# A nanobody against a bacterial DM2 domain, mutation by mutation

A lone tryptophan, the only one in its chain, marked the site on this bacterial DM2 domain-containing protein. It sat in a helix, among several lysines.

Target sequence: MAKKSTTSTTRKPNAALMKPVQPDEALAKIVGSTPLPRGELTKKLWDYIKKHKLQDETKKTNINADENLKVVFGGKKQVTMFEMTKLVSGHVK

Starting nanobody (VHH): EVQVVESGGGLVQPGGSLRLSCAASGFILGGYDRWVGWYRQAPGNQHERVAIIFGEDIIDYPDSVKGRFTISRDNAKNTGYLQMNSLKSEDTAVYYCAAQDLAYESEKYWGQGTQVTVSS

Backbone model:
């Protein structure tokens, strides 16, 4: 729990986000099976959501599941984008 | 060290406008798995979220402020804004800027709050 220096680049102390993660079989149907950094994974996820119009029309922070996302959402038909971020983390290695 | 600092609060008449600013340091407000938002708390109430930007461009408001409040973010200045129009007495509260990096499950970063008072 050492205090981080402010003299280095801001990325080095938090480099875990840049390390590629491996999508599991369920998530790979949305973002592909190639390992990628978490930020890139999330970008592909939102590209999928927008392409398939899965963002709720009324409450834009809610995501409606299609058949592929429903597996990632643990069977839920709708989750908030906060819940989605946590659920997706359970589908990477 | 992460800091978010609010400014722009004050006393305004009903129907008036205020613009709040949230200057961040040690934390980049723009990003795919992070959010910046505005919350308010009136005495005796819990925090209520009144605006949020999630990721690049996902913006939401509760019905109580929709159409009157506008959140924005200037990534070059690393600063968030809340434009509040058509203010009502029920908008009186302490307003807080908040942000979080959900990919790292960071703690929420809160500012000190800025008082907004709408009174005739």
């Amino acid at each position: 729990m050492a205090k981080k220096s402010t003299t280095s680049t801001t990325r080095k102390p938090n480099a875990a986000l840049m390390k590629p993660v491996q999508p599991d079989e369920a998530l790979a149907k949305i973002v592909g099976s190639t390992p990628l950094p978490r930020g890139e994974l999330t970008k592909k996820l939102w590209d999928y959501i927008k392409k398939h119009k899965l963002q709720d029309e009324t409450k834009k922070t809610n995501i409606n599941a299609d058949e592929n996302l429903k597996v990632v959402f643990g069977g839920k038909k709708q989750v908030t984008m906060f819940e989605m971020t946590k659920l997706v983390s359970g589908h990477v290695k | 060290e992460v800091q978010v600092v609010e400014s722009g609060g004050g006393l305004v008449q009903p129907g008036g406008s205020l613009r709040l600013s949230c200057a961040a340091s040690g934390f980049i407000l723009g990003g795919y798995d992070r959010w910046v938002g505005w919350y308010r708390q009136a005495p005796g109430n819990q925090h209520e979220r009144v605006a949020i930007i999630f990721g690049e461009d996902i913006i939401d408001y509760p019905d109580s402020v929709k159409g009157r409040f506008t959140i924005s973010r200037d990534n070059a200045k690393n600063t968030g804004y809340l434009q509040m129009n058509s203010l009502k007495s029920e908008d009186t509260a302490v307003y807080y800027c908040a942000a979080q990096d959900l990919a790292y499950e960071s703690e929420k970063y809160w500012g000190q709050g800025t008082q907004v008072t709408v009174s005739s």

Nothing was tested at the bench: all structures and effects on binding were model predictions. Residues are numbered sequentially along each chain, without an antibody numbering scheme. A script chose the mutations, and each variant was built on and compared with the working design, the best one so far. The starting nanobody could not be placed reliably on the target.

## 1. Trp35Asp

The first mutation replaced a large aromatic residue in the binder's CDR1 with a small acid. Trp35 had no assignable contacts, since the pose was uncertain. The variant ranked worse and was discarded. It too lacked a reliable pose, so contacts could not explain the result.

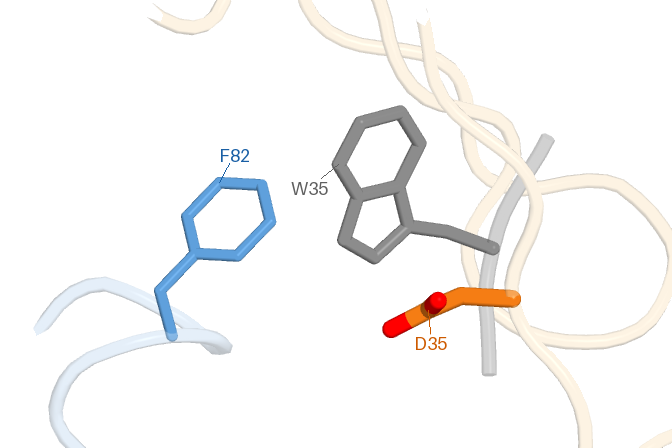
Trp35Asp beside target Phe82, with the old side chain gray, the new one orange and the target residue blue. Each close-up shows one of several predicted models, with close polar atoms joined by dashes; a bond that most other predictions lack is treated as absent in the text.

## 2. Asp33Gly + Tyr104Leu

This variant removed an acidic side chain from CDR1 and exchanged a CDR3 ring for a branched hydrocarbon. Neither original residue had known partners. Predicted binding was about the same, and neither mutation was kept. The placement remained uncertain, leaving no contacts to interpret.

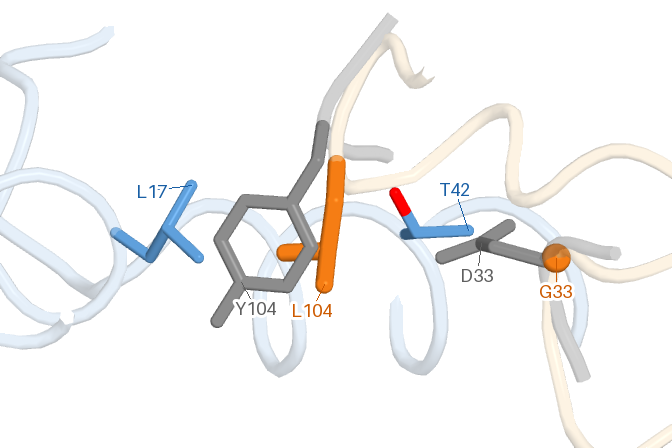
Asp33Gly + Tyr104Leu with target Leu17 and Thr42, the old binder laid onto the new pose.

## 3. Ile59Thr

In CDR2, Ile59, whose contacts were likewise unknown, became the smaller, more polar threonine. The ranking hardly moved, and the starting sequence remained the working design. Again no dependable pose emerged.

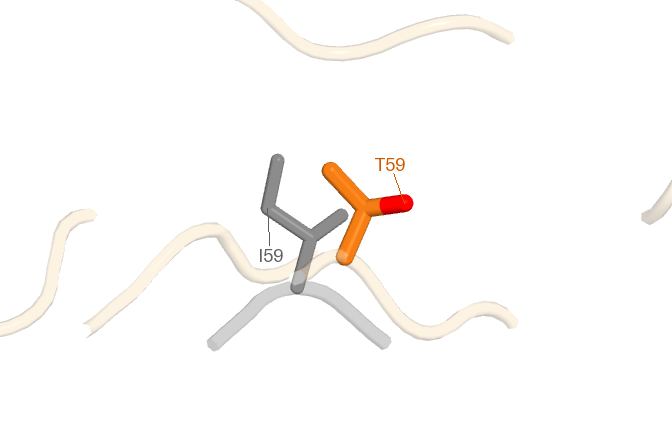
Ile59Thr, with no target residue near enough to be drawn.

## 4. Ile58Glu + Glu105Gln

Still without a pose to define the old contacts, the binder gained a negative charge in CDR2 and lost one in CDR3. The modelled interaction got stronger, and this became the working design.

A defined pose now appeared. Binder Glu58 formed a salt bridge with target Lys50, while Gln105 lay against target Thr85 and hydrogen-bonded to Ser89. Both were plausible gains, but this variant could not separate them.

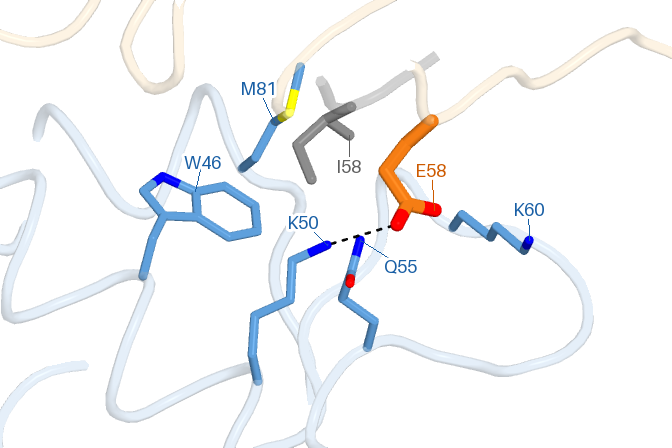
Ile58Glu among target Trp46, Lys50, Gln55, Lys60 and Met81.

## 5. Gly55Asn + Ile59Thr

Both mutations fell in CDR2, where Gly55 had made no lasting contact and Ile59 had only grazed target Lys60. Predicted affinity increased, and both were carried forward.

Binder Asn55 rested on target Trp46, while Thr59 remained peripheral. Elsewhere, binder Asp60 met target Lys60, and binder Ala103 left target Thr42. Covering the tryptophan with a side chain seemed the likelier benefit, although Gly55Asn was never tried alone.

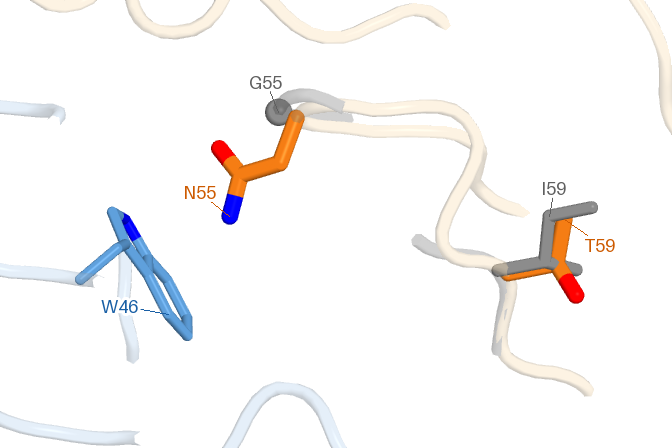
Gly55Asn + Ile59Thr with target Trp46, the old binder superimposed on the new pose.

## 6. Asp33Gly

The CDR1 mutation from variant 2 returned by itself. Asp33 had been brushing target Thr42. The variant ranked far better and became the working design.

Glycine made equally little contact, but the pose shifted. Binder Ala103 regained target Thr42, and binder Tyr104 settled against target Arg38 and hydrogen-bonded to the backbone of Gly39. Removing the side chain probably let CDR3 seat more closely. In variant 2, that benefit may have been hidden because Tyr104 was replaced and the other adopted mutations were absent.

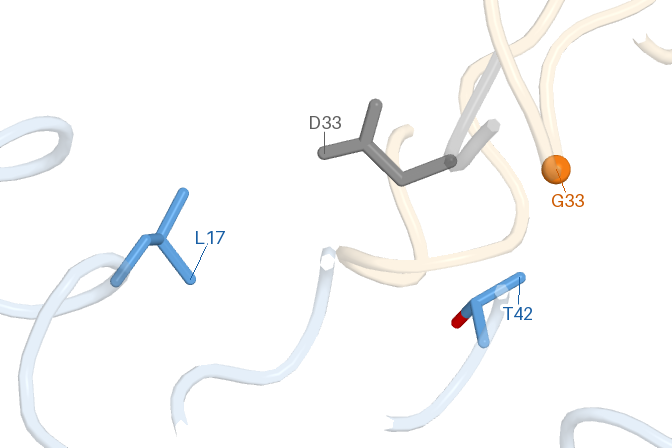
Asp33Gly with target Leu17 and Thr42.

## 7. Glu58Ile

This mutation restored the original CDR2 isoleucine. Glu58 had held a salt bridge to target Lys50 and a hydrogen bond to Gln55. Predicted binding was weaker, so glutamate stayed.

Isoleucine lay against target Gln55 and Lys60 but could form neither polar bond, and binder Phe54 lost its contact with Lys60. This single reversal suggested that Glu58 had contributed to the gain in variant 4.

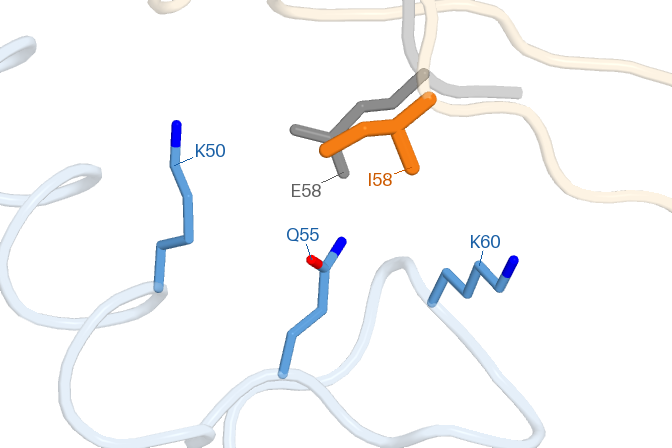
Glu58Ile with target Lys50, Gln55 and Lys60.

## 8. Tyr32Asp + Asn55Gly

Tyr32 in CDR1 had leaned on target Lys43 and Trp46, and Asn55 in CDR2 had touched the same tryptophan. The predicted effect of replacing both was strongly negative, and the variant was dropped.

Binder Asp32 formed a salt bridge with target Lys50, while Gly55 had no persistent partner. The new charge pair apparently could not make up for the packing lost around target Trp46.

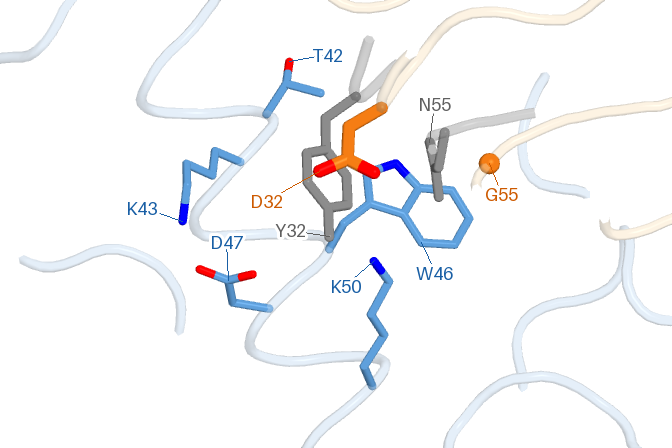
Tyr32Asp + Asn55Gly with target Thr42, Lys43, Trp46, Asp47 and Lys50.

## 9. Trp35Leu + Ile52Leu

Leucine replaced both Trp35 in CDR1, which had covered target Met81 and Phe82, and Ile52 in CDR2, which had contacted target Thr61 and Phe82. The modelled interaction got much weaker, and neither leucine was retained.

Binder Leu35 reached only Phe82, and Leu52 scarcely met its partners. In the shifted pose, binder Arg49 lost target Phe82, while binder Asp60 traded its hydrogen bond to the target's Lys60 backbone for a salt bridge with Lys59 and contact with Thr61. Poorer coverage of the hydrophobic patch was the likely cost.

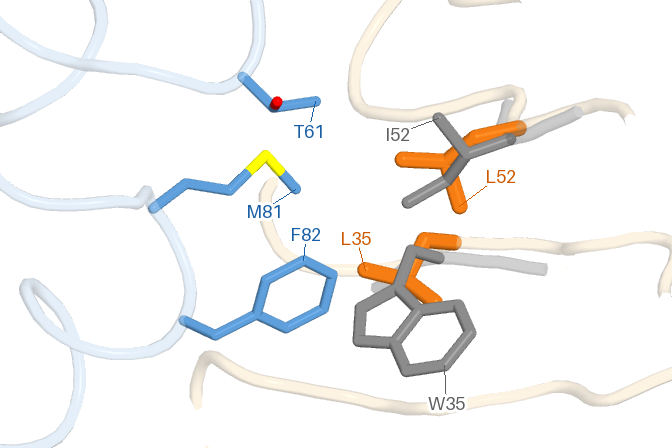
Trp35Leu + Ile52Leu with target Thr61, Met81 and Phe82.

## 10. Asn55Met + Leu102Glu

Binder Asn55 had rested on target Trp46. Leu102 in CDR3 had nestled against target Met81, Phe82 and Thr85, its backbone hydrogen-bonded to the threonine. Predicted affinity decreased sharply, leaving the working design unchanged.

Binder Met55 kept Trp46 and added target Lys50, but Glu102 made only glancing contacts. Binder Ala103 moved from target Thr42 to Arg38, and binder Tyr104 lost target Gly39. A charge at the hydrophobic patch probably unsettled CDR3, though the methionine may also have contributed.

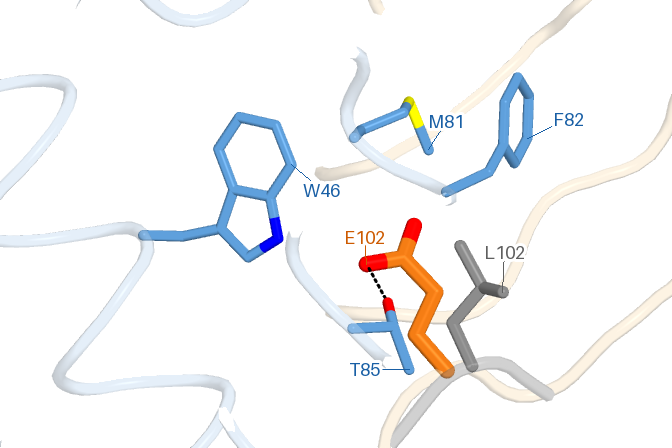
Leu102Glu with target Trp46, Met81, Phe82 and Thr85.

## 11. Glu58Ile + Gln105Glu

This pair undid variant 4. Binder Glu58 had bonded to target Lys50 and Gln55, and binder Gln105 to target Ser89. It ranked far worse and was set aside.

Ile58 touched target Lys60, while Glu105 lay against target Thr85 and Lys86 without the Ser89 bond. The pose moved, costing binder Asp60 and Tyr104 their hydrogen bonds and Leu102 its packing against target Thr85. The drop exceeded that for Glu58Ile alone, suggesting that neutral glutamine suited position 105 better, even with a lysine nearby.

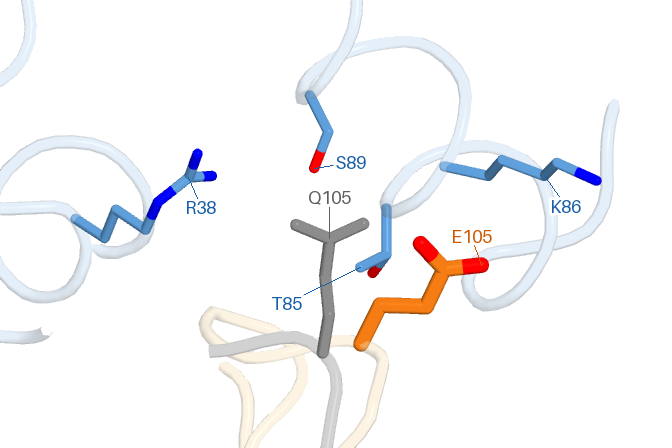
Gln105Glu with target Arg38, Thr85, Lys86 and Ser89.

## 12. Tyr32His + Gln105Ser

Smaller residues replaced binder Tyr32, which had spanned target Lys43 and Trp46, and binder Gln105, the partner of target Ser89. The predicted effect was negative, so the working design stood.

His32 kept Lys43 but missed Trp46, and Ser105 only skimmed target Thr85 and Ser89. Both side chains may simply have been too short, although their separate costs were unknown.

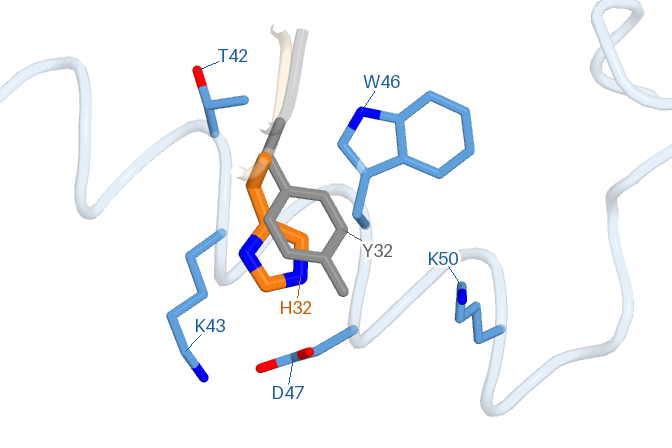
Tyr32His with target Thr42, Lys43, Trp46, Asp47 and Lys50.

## 13. Ile52Phe + Tyr104Glu

Binder Ile52 had contacted target Thr61 and Phe82. Binder Tyr104 had lain across target Leu17, Met18, Arg38 and Gly39, hydrogen-bonding to the glycine's backbone. Predicted binding was far weaker, and the pair was rejected.

Phe52 added target Met81, but Glu104 hardly reached Arg38 and Gly39. As the pose shifted, binder Trp35 lost Met81 and binder Arg49 lost Phe82. Losing the tyrosine's broad contact probably hurt, and the bulkier Phe52 may have displaced its neighbours.

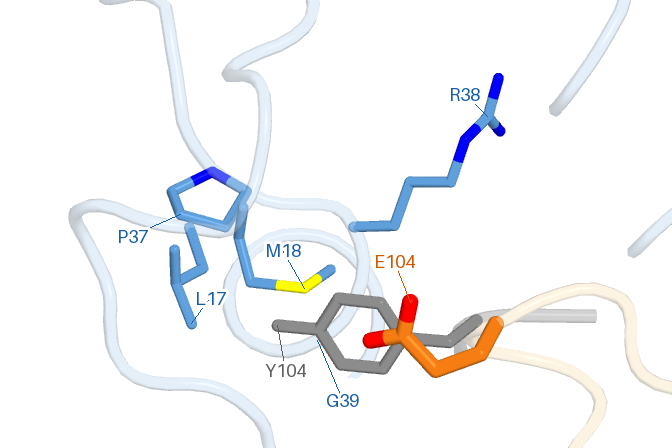
Tyr104Glu with target Leu17, Met18, Pro37, Arg38 and Gly39.

## 14. Trp35Phe

A smaller aromatic ring took the place of binder Trp35, which had covered target Met81 and Phe82. The modelled interaction became much weaker, and tryptophan was kept.

Phe35 touched only Phe82, and the pose moved, giving binder Tyr104 a hydrogen bond to the backbone of target Leu17. Like leucine earlier, phenylalanine missed Met81, so the position appeared to need the full breadth of tryptophan's fused rings.

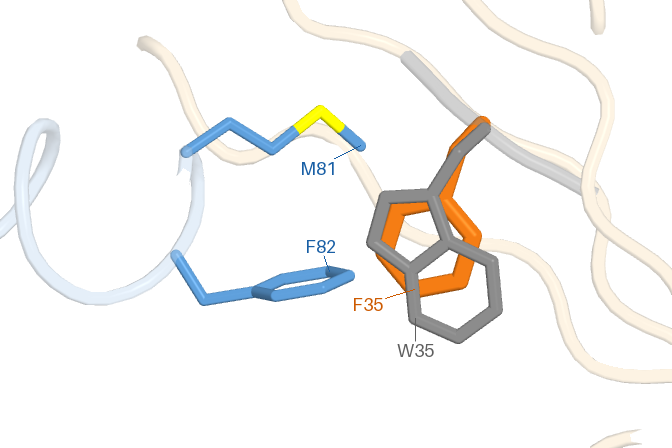
Trp35Phe with target Met81 and Phe82.

## 15. Gly33Thr + Asn55Leu

Threonine replaced binder Gly33, which had lightly touched target Thr42, and leucine replaced binder Asn55 beside target Trp46. The variant ranked far worse and went no further.

No reliable pose remained, so new contacts could not be read. A side chain at position 33 may have obstructed seating, consistent with variant 6, but an effect of Leu55 could not be excluded.

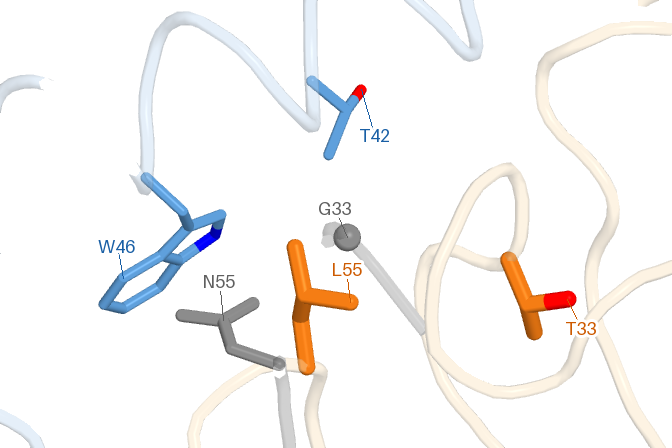
Gly33Thr + Asn55Leu with target Thr42 and Trp46.

## 16. Glu58Arg + Asp60Ala

Two CDR2 acids changed together. Glu58 had engaged target Lys50 and Gln55, and Asp60 had hydrogen-bonded to the backbone of target Lys60. Predicted affinity decreased greatly, and both acids stayed.

Arg58 kept a hydrogen bond to Gln55 and lay against target Trp46, but the salt bridge was gone. Ala60 only brushed target Lys60 and Thr61, and binder Phe54 lost Lys60 in the altered pose. A more positive loop probably suited this lysine-rich surface poorly.

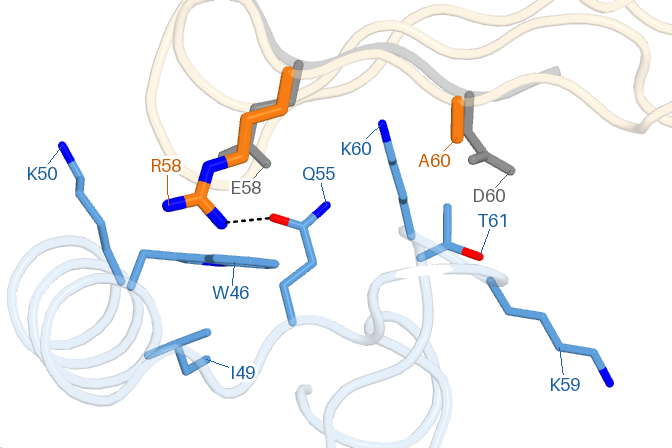
Glu58Arg + Asp60Ala with target residues including Trp46, Lys50, Gln55, Lys60 and Thr61.

## 17. Tyr32Asp + Tyr104Asp

Aspartate replaced binder Tyr32, which had covered target Lys43 and Trp46, and binder Tyr104, which had covered target Leu17, Met18, Arg38 and Gly39. The predicted effect was strongly negative, and neither mutation was adopted.

Asp32 touched Trp46 and formed a salt bridge with target Lys50, but sat near the like charge of target Asp47. Asp104 retained only Leu17, and binder Arg49 and Ile52 both lost target Phe82. Reduced packing and charge repulsion likely outweighed the new bridge.

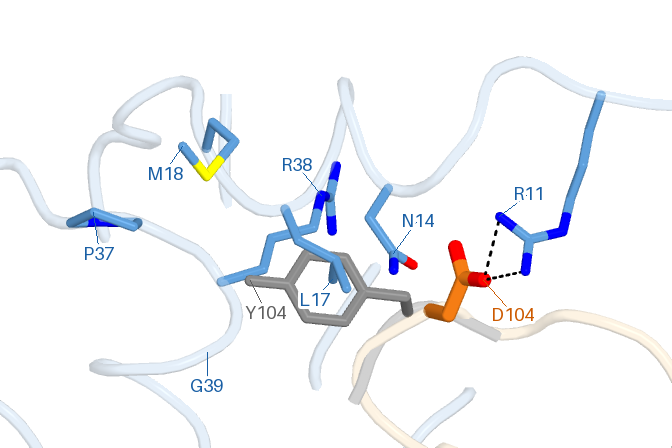
Tyr104Asp with target residues including Leu17, Met18, Arg38 and Gly39.

## The final design and what the target favored

The best design was variant 6, which carried Asp33Gly + Gly55Asn + Ile58Glu + Ile59Thr + Glu105Gln. It ranked far better than the start and had a confidently predicted interface.

Final sequence: EVQVVESGGGLVQPGGSLRLSCAASGFILGGYGRWVGWYRQAPGNQHERVAIIFNEDETDYPDSVKGRFTISRDNAKNTGYLQMNSLKSEDTAVYYCAAQDLAYQSEKYWGQGTQVTVSS

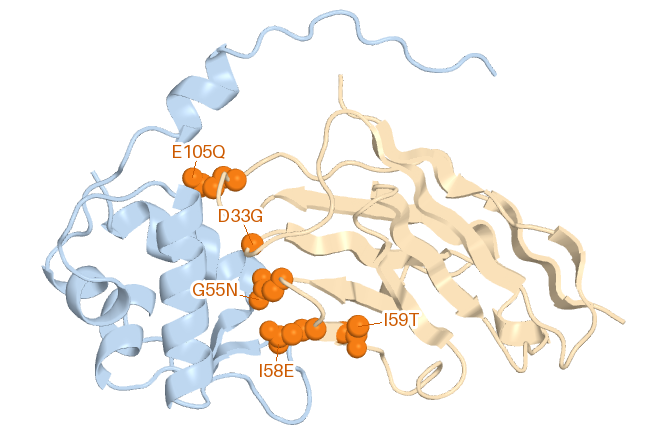
The final complex, with the target pale blue, the binder pale orange and the side chains that differ from the start as orange spheres.

The predictions favored broad hydrophobic cover of target Met81 and Phe82, shared among binder Trp35, Ile52, Phe54 and Leu102, with framework Arg49 alongside. Of these, only Trp35 was tested alone. They also favored tyrosine at binder position 32 and asparagine at 55 against target Trp46, and tyrosine at 104 across target Leu17, Met18, Arg38 and Gly39, although that evidence came from paired mutations.

Around this core, the preferred polar residues were binder Glu58 for target Lys50 and Gln55, binder Asp60 for the backbone of target Lys60, and neutral binder Gln105 for target Ser89. Glycine was favored at binder position 33, apparently because it let Ala103 and Tyr104 settle onto the target.

The predictions argued against shrinking the binder's aromatic residues, putting acids at positions 32, 35, 102, 104 or 105, restoring a side chain at 33, or removing the acids facing the target's lysines. In these variants, a new salt bridge never made up for lost aromatic packing.